# Design review: a minibinder against PilT

The target is the twitching motility protein PilT from Eubacteriales, possibly just one domain of it. Its site runs from Thr40 to His47, with Arg42, Tyr43 and Ala44 on a helix between loops, and extends to Asn22, Gln23 and Thr26 on another helix.

Target sequence: MIKIITGQTGEGKTKKMIEAANQAVTHIKGHAVYIDSTNTHRYALSHQVRLIEASTFPLKSQTDFFGFLCGILSANHDIEIVFIDELVKLTHCCIDDLTQLFDRIRELSDKYQVEFIIGTSCSHGDIPDHLTPYLIA

Starting binder sequence: SPSLRRKLHAILMPRLEQLLEQFEAAKNAGDDKAAERILDQALAVFNELARLGGLHAIRGELQAAADFLESIGDEEADELADNIKFQINQ

Folding the sequences together gives this model.
Amino acid sequence: MIKIITGQTGEGKTKKMIEAANQAVTHIKGHAVYIDSTNTHRYALSHQVRLIEASTFPLKSQTDFFGFLCGILSANHDIEIVFIDELVKLTHCCIDDLTQLFDRIRELSDKYQVEFIIGTSCSHGDIPDHLTPYLIA
Amino acid sequence: SPSLRRKLHAILMPRLEQLLEQFEAAKNAGDDKAAERILDQALAVFNELARLGGLHAIRGELQAAADFLESIGDEEADELADNIKFQINQ
Repeated sequence: MIKIITGQTGEGKTKKMIEAANQAVTHIKGHAVYIDSTNTHRYALSHQVRLIEASTFPLKSQTDFFGFLCGILSANHDIEIVFIDELVKLTHCCIDDLTQLFDRIRELSDKYQVEFIIGTSCSHGDIPDHLTPYLIA
Repeated sequence: SPSLRRKLHAILMPRLEQLLEQFEAAKNAGDDKAAERILDQALAVFNELARLGGLHAIRGELQAAADFLESIGDEEADELADNIKFQINQ
């Protein structure tokens, strides 16, 4: 299952992502992973949330990012939930690629039985219509 | 063990308090690199306290540490304060 949180810079998207991650570790038995381009919010995250700073890896394309993500998931089968902050930034994709990008994440969610909470700073209305049921904020 | 946890609380909690005072001093001196390094150390100490568990036994000290962090007016310090308050209220 995927859930999408949208928001412009300063609209509290990252705060909602962090709150959801900290809350998730109080209820799950497995592991929570938080993937972010930076580590500037590391102080806000519970020690039970594994923060991965994606900028420390040479991720230049969607293919690089999905290979990276598959590597994380295949190496640890105890991962129950993955938070991805700034997905569009991390994948270097164009706005026109959003349908395929989210559909690929949905495929990974089904394959590995992992929930994805996806943060994006896309403008209002840029989210493809068929993904609207997955918007939670 | 509960006995070992109490001994480690008694060592780590004063260290956290000392690091937070040093963080304030570095911020007041305008030394942002030192302030970041010290806040990273404070986070590491807090994470060890949280891993040991039993935070209810030092809730008062941890609440005071969060209040101190909020008094500094620094965004990252506020994030750590919120994290501490979240975990002591679980």

The 90-residue binder faces this site with helices 2 and 4. All structures and outcomes here come from prediction, and none is measured. Edits are always to the binder, and each mutant is compared with its parent, the best design so far.

## The surface facing Arg42 and Tyr43

The first mutant, E76K, reverses the charge of Glu76 on helix 4, which rests against the target's Tyr43. The resulting complex is predicted to be far looser than the parent's, and no reliable binding arrangement emerges. A long, positive side chain may be unwelcome so near the target's Arg42.

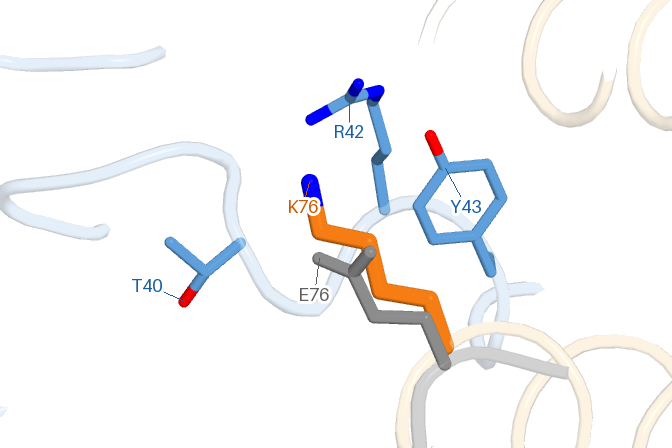
E76K beside target Thr40, Arg42 and Tyr43, with the old side chain gray, the new one orange and target residues blue. In every panel, a dashed line is a polar contact in that particular model; the text follows the consensus of the predictions, so the two can differ.

E36A trims Glu36 on helix 2, which forms a salt bridge with the target's Arg42. This variant is expected to bind much more weakly than the parent, and it cannot be placed with confidence. Alanine has neither the charge nor the reach to pair with arginine, the likely cause.

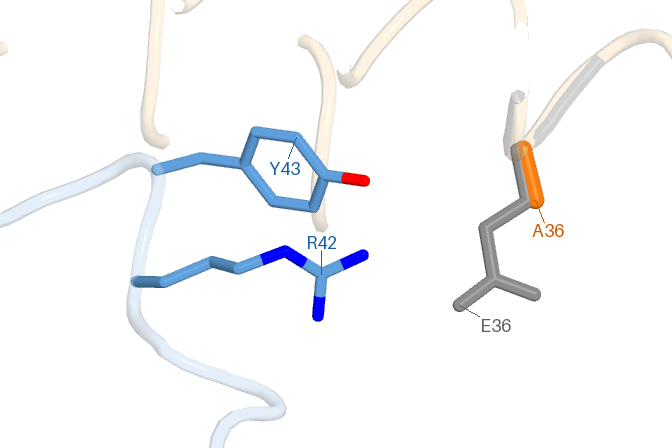
E36A with target Arg42 and Tyr43.

N28D/E76G changes Asn28 on helix 1, which has no steady contact with the target, and Glu76, which lies against target Tyr43. It would seem that the pair leaves predicted affinity far lower, with the binder's placement uncertain. Glycine offers the ring no side chain, but this mutant alone cannot separate the two edits.

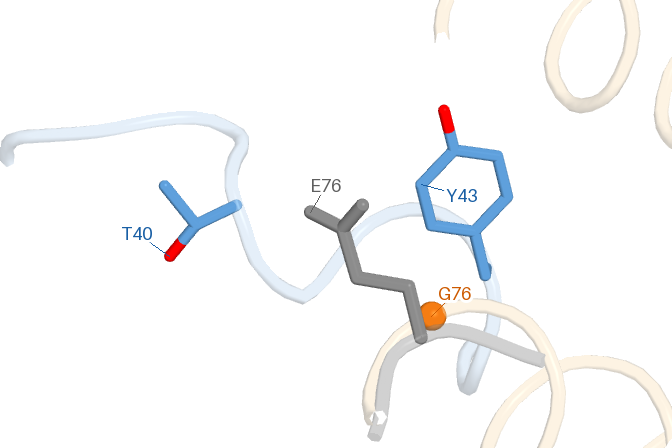
E76G near target Thr40 and Tyr43.

L80I swaps Leu80, a helix 4 residue that only grazes target Tyr43, for its isomer. Were the binder to take on this edit, the predicted result would be a large loss of binding. No dependable complex is modelled. So slight a contact does not explain this; isoleucine, branching close to the backbone, may disturb the binder's own packing.

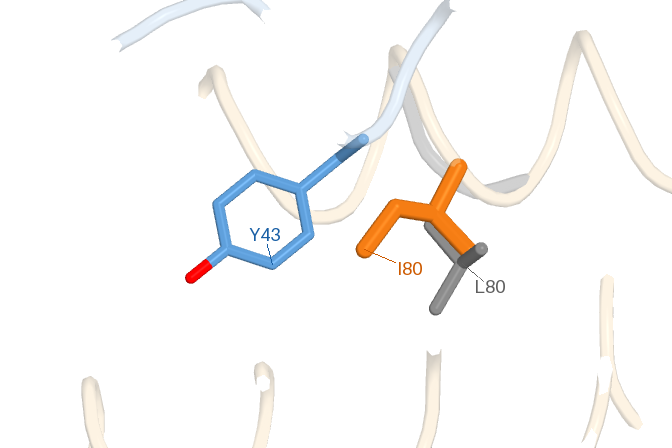
L80I next to target Tyr43.

E76G by itself removes the side chain that meets target Tyr43 and leaves Asn28 intact. For predicted binding, it is strongly detrimental, again with no trustworthy placement. The glycine is thus enough to account for the earlier double mutant, perhaps because it uncovers the ring and makes helix 4 more flexible.

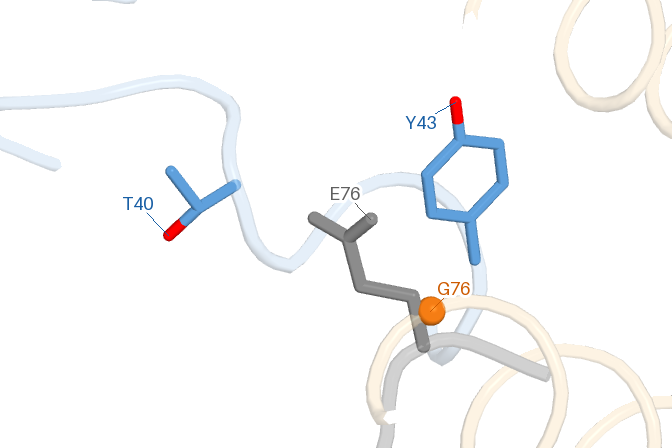
E76G with target Thr40 and Tyr43.

L43M/L80F alters binder Leu43 on helix 2, which presses on target Arg42 and Tyr43, and Leu80, at the fringe of that tyrosine. The complex is computed to be much looser than the parent's, and its geometry is unresolved. Both replacements are hydrophobic, so shape may be at fault, though neither edit can be singled out.

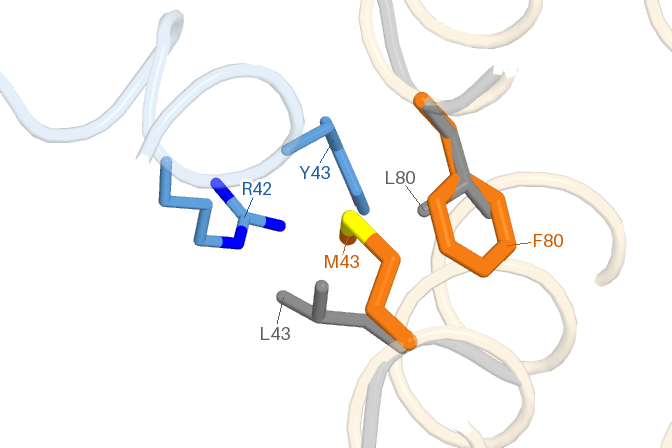
L43M/L80F facing target Arg42 and Tyr43.

## Helix 4 along His41, Tyr43 and Ala44

E79M replaces the binder's Glu79, which hydrogen-bonds to target His41 and lies across Tyr43 and Ala44. The variant is predicted to bind more strongly than the parent. Met79 gives up the hydrogen bond but packs against all three residues. Two rings and a methyl group plausibly suit a flexible, nonpolar chain better than a carboxylate, which is costly to strip of water. This mutant becomes the parent.

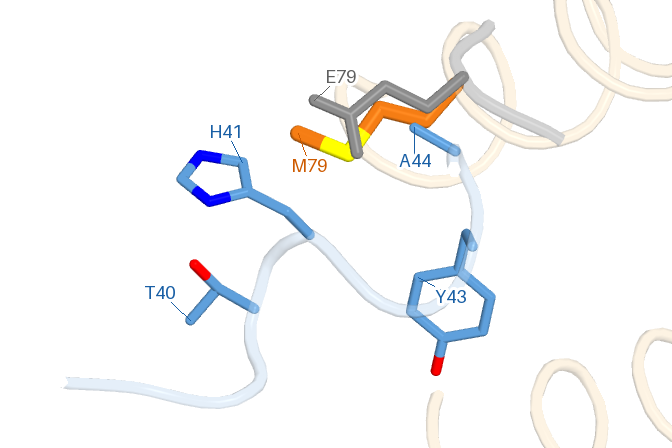
E79M among target Thr40, His41, Tyr43 and Ala44.

E76P/M79T changes Glu76, against target Tyr43, and the new Met79, which spans target His41, Tyr43 and Ala44. Together they appear to leave computed affinity far lower. The binder sits differently: Pro76 makes no lasting contact, and Thr79 touches target Leu45 instead. Threonine may be too short to cover methionine's patch, although the proline could also contribute.

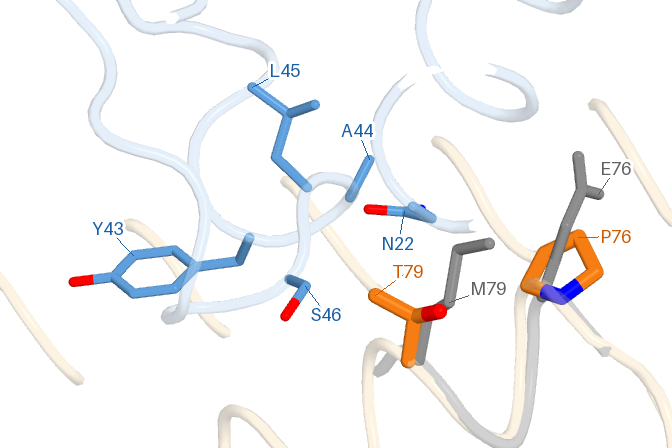
E76P/M79T with target Asn22, Tyr43, Ala44, Leu45 and Ser46.

## The two sides of Tyr43

L39I/L43T edits two leucines on helix 2, both touching target Tyr43, with Leu43 also against Arg42. Taking on this pair would bring a large predicted loss of binding, and no convincing complex is found. Both new residues branch near the backbone, which helices tolerate less well than leucine, and threonine also offers less nonpolar surface. Either could matter.

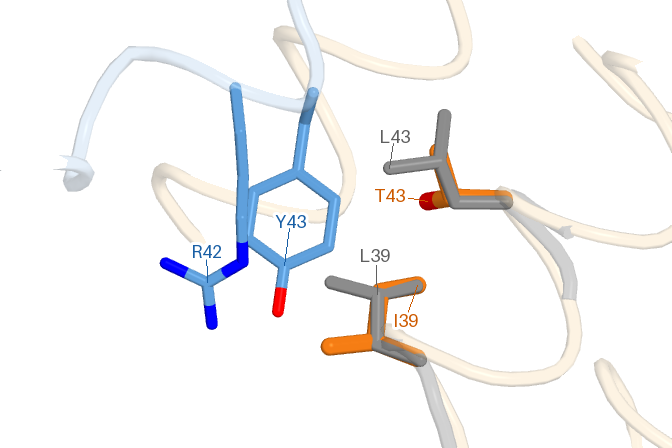
L39I/L43T beside target Arg42 and Tyr43.

F68H/E76P combines a change at Phe68 on helix 3, which has no regular contact with the target, with one at Glu76, beside target Tyr43. For modelled binding, the combination is beneficial. His68 stays clear of the target, while Pro76 packs against Tyr43. Proline's compact ring may cover the tyrosine and steady this end of helix 4 as lysine and glycine do not, but neither edit is tested alone.

Both edits join E79M in the parent. Position 76 evidently need not be acidic, and M79T becomes the likelier cause of the loss with E76P/M79T.

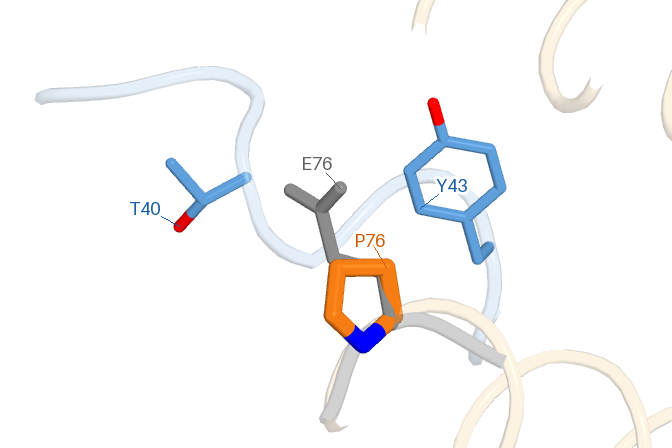
E76P with target Thr40 and Tyr43.

L43D puts an acid in place of the binder leucine that contacts target Arg42 and Tyr43. The complex is predicted to be far looser than the parent's, with no settled placement. Even with an arginine nearby to pair with, this position seems to need leucine's nonpolar bulk, and a short carboxylate would be hard to bury here.

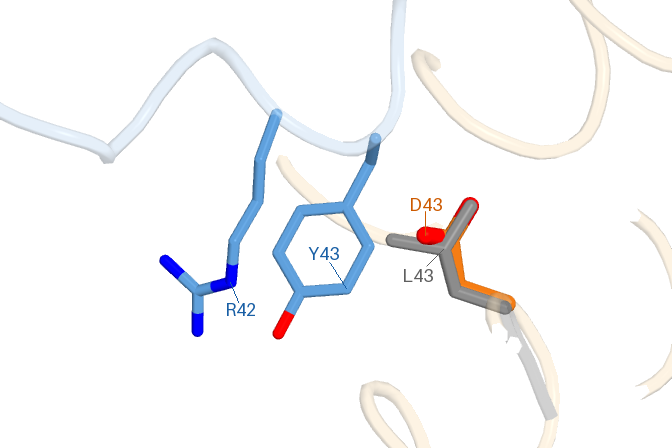
L43D next to target Arg42 and Tyr43.

## The backbone from Tyr43 to Leu45

N83M replaces Asn83 on helix 4, which hydrogen-bonds to the backbone of target Tyr43 and Leu45 and rests on Ala44. This variant is expected to bind far more weakly than the parent, and the model cannot position it reliably. Methionine cannot reproduce the amide's hydrogen bonds, which probably hold the helix in register. The side chain that suits position 79 does not suit a spot one turn away that faces polar backbone.

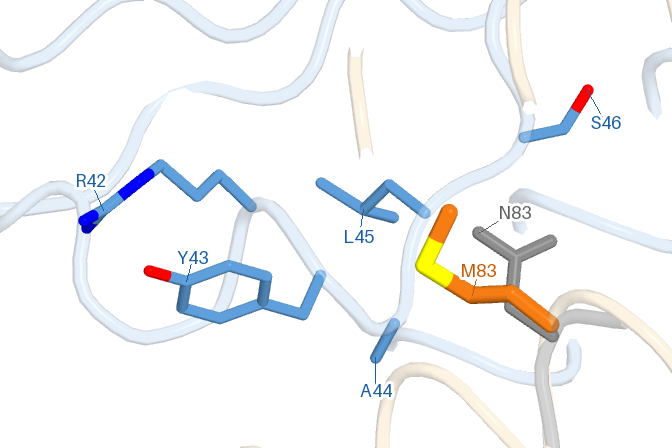
N83M along target Arg42, Tyr43, Ala44, Leu45 and Ser46.

## Helix 2 from Arg42 to His47

E36K/L39I changes the binder's Glu36, salt-bridged to target Arg42, and Leu39, which leans on target Tyr43. It would seem that these edits leave predicted affinity lower. Ile39 still meets Tyr43, whereas Lys36 sets a positive charge close to Arg42. Repulsion in place of attraction is the natural reading, consistent with E36A, though the isoleucine may share the cost. The drop is smaller than with E36A, but the parents differ.

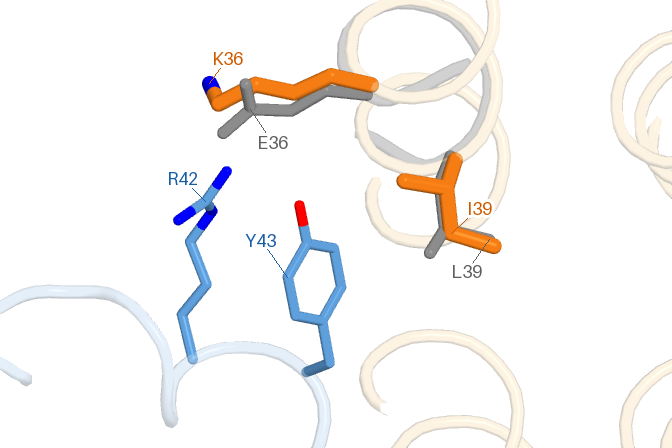
E36K/L39I facing target Arg42 and Tyr43.

L39I/L43D returns to the two binder leucines against target Tyr43, the second of which also touches Arg42. Were the binder to carry both edits, predicted binding would fall sharply, and no credible arrangement appears. L43D does as much on its own, so this mutant says little about Ile39 beyond its offering no rescue.

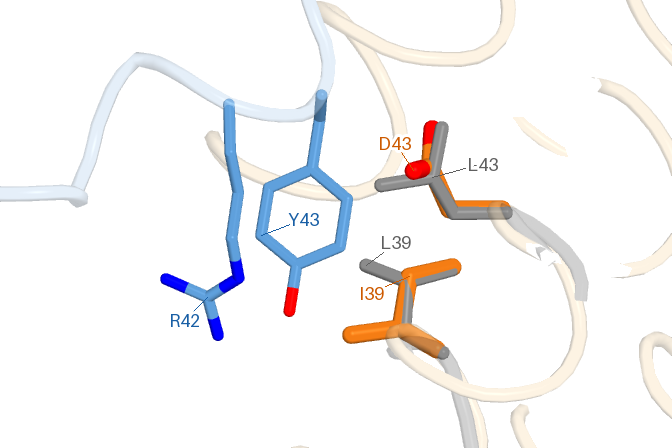
L39I/L43D with target Arg42 and Tyr43.

D40Q neutralizes and lengthens binder Asp40, which in the parent forms a salt bridge with target Arg42 and both hydrogen-bonds to and packs against Tyr43. For computed binding, the edit is detrimental. Gln40 only rests against Arg42. Losing the charge pair and the hold on the tyrosine probably explains the decline.

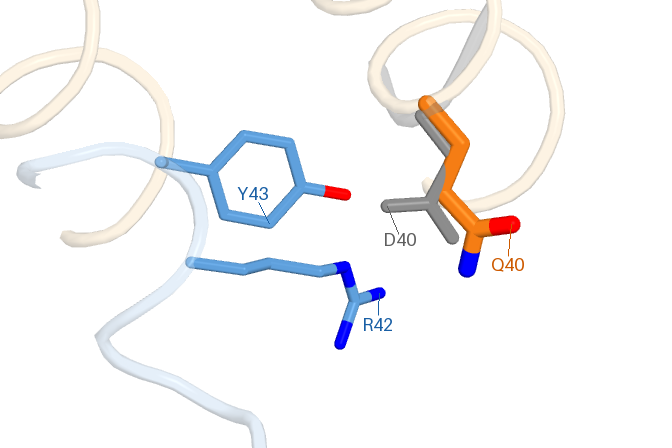
D40Q beside target Arg42 and Tyr43.

D40E/N47F lengthens that same Asp40, the partner of target Arg42 and Tyr43, and replaces Asn47, which touches target His47. The complex is modelled as looser than the parent's. Glu40 keeps the salt bridge and packs against Arg42 but loses Tyr43, while Phe47 meets target Ser46 and His47. Elsewhere, binder Leu80 gains contact with Tyr43 and Met79 slips off His41. The longer acid may fit poorly between its two partners, though the phenylalanine could also play a part.

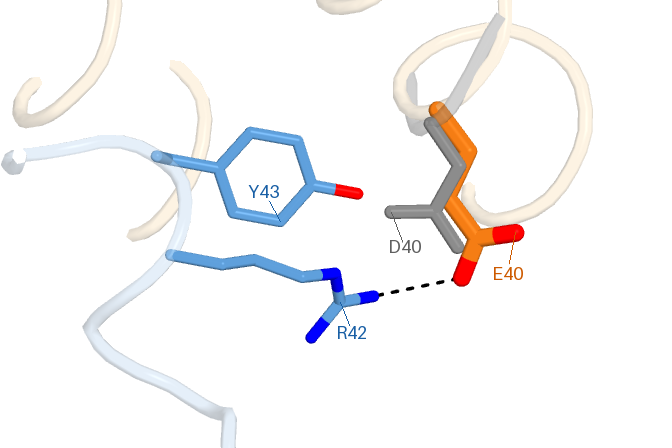
D40E with target Arg42 and Tyr43.

N47F alone puts an aromatic ring where the binder's Asn47 meets target His47. The variant is predicted to bind about as well as the parent, which is retained. Phe47 reaches both Ser46 and His47 on the target, so extra contact with this loop seems to earn little. That points to D40E for the previous loss and suggests that position 40 needs aspartate's length as well as its charge.

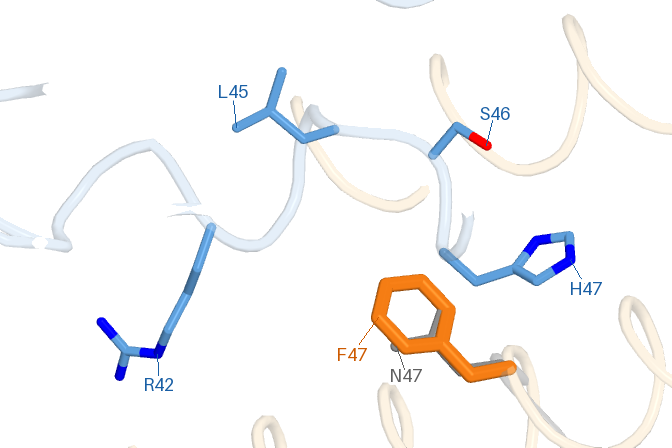
N47F near target Arg42, Leu45, Ser46 and His47.

## The resulting design

The best design is F68H/E76P/E79M. It is predicted to bind far better than the starting binder, and its interface is modelled with confidence.

Final binder sequence: SPSLRRKLHAILMPRLEQLLEQFEAAKNAGDDKAAERILDQALAVFNELARLGGLHAIRGELQAAADHLESIGDEPADMLADNIKFQINQ

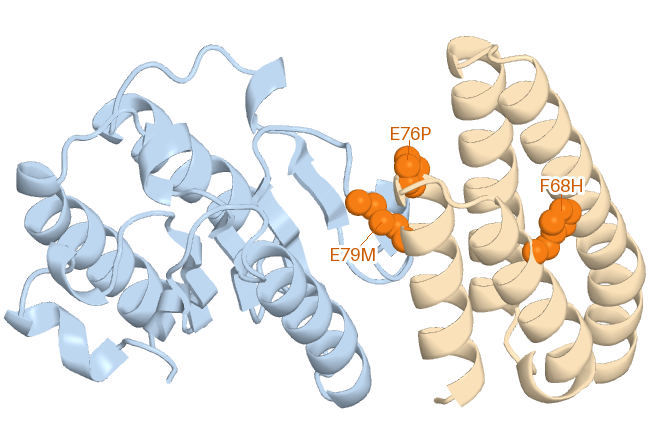
The whole final complex, with the target pale blue, the binder pale orange and the side chains that differ from the start as orange spheres.

## What PilT wants from a binder

The predictions favor an interface built around the target's Arg42 and Tyr43. On binder helix 2, they favor two acids for the arginine: Glu36, and a short Asp40 that also hydrogen-bonds to the tyrosine. Leu39 and Leu43 supply nonpolar cover, although position 39 is only ever changed alongside another edit.

On helix 4, they favor a long, nonpolar Met79 across target His41, Tyr43 and Ala44, an Asn83 amide for the target's backbone, and leucine at 80. Pro76 against the tyrosine is favored in the company of His68 and Met79.

Binder position 47 accepts either asparagine or phenylalanine. The other outer contacts remain untested: binder Arg51 with target His47, Phe86 with Asn22 and Thr26, Gln87 hydrogen-bonded to Ser46, and Gln90 with Thr26.

The predictions argue against removing either helix 2 acid, lengthening Asp40, burying a charge at 43 or giving up the hydrogen bonds at 83. They also disfavor lysine or glycine at 76, isoleucine at 80 and, probably, threonine at 79.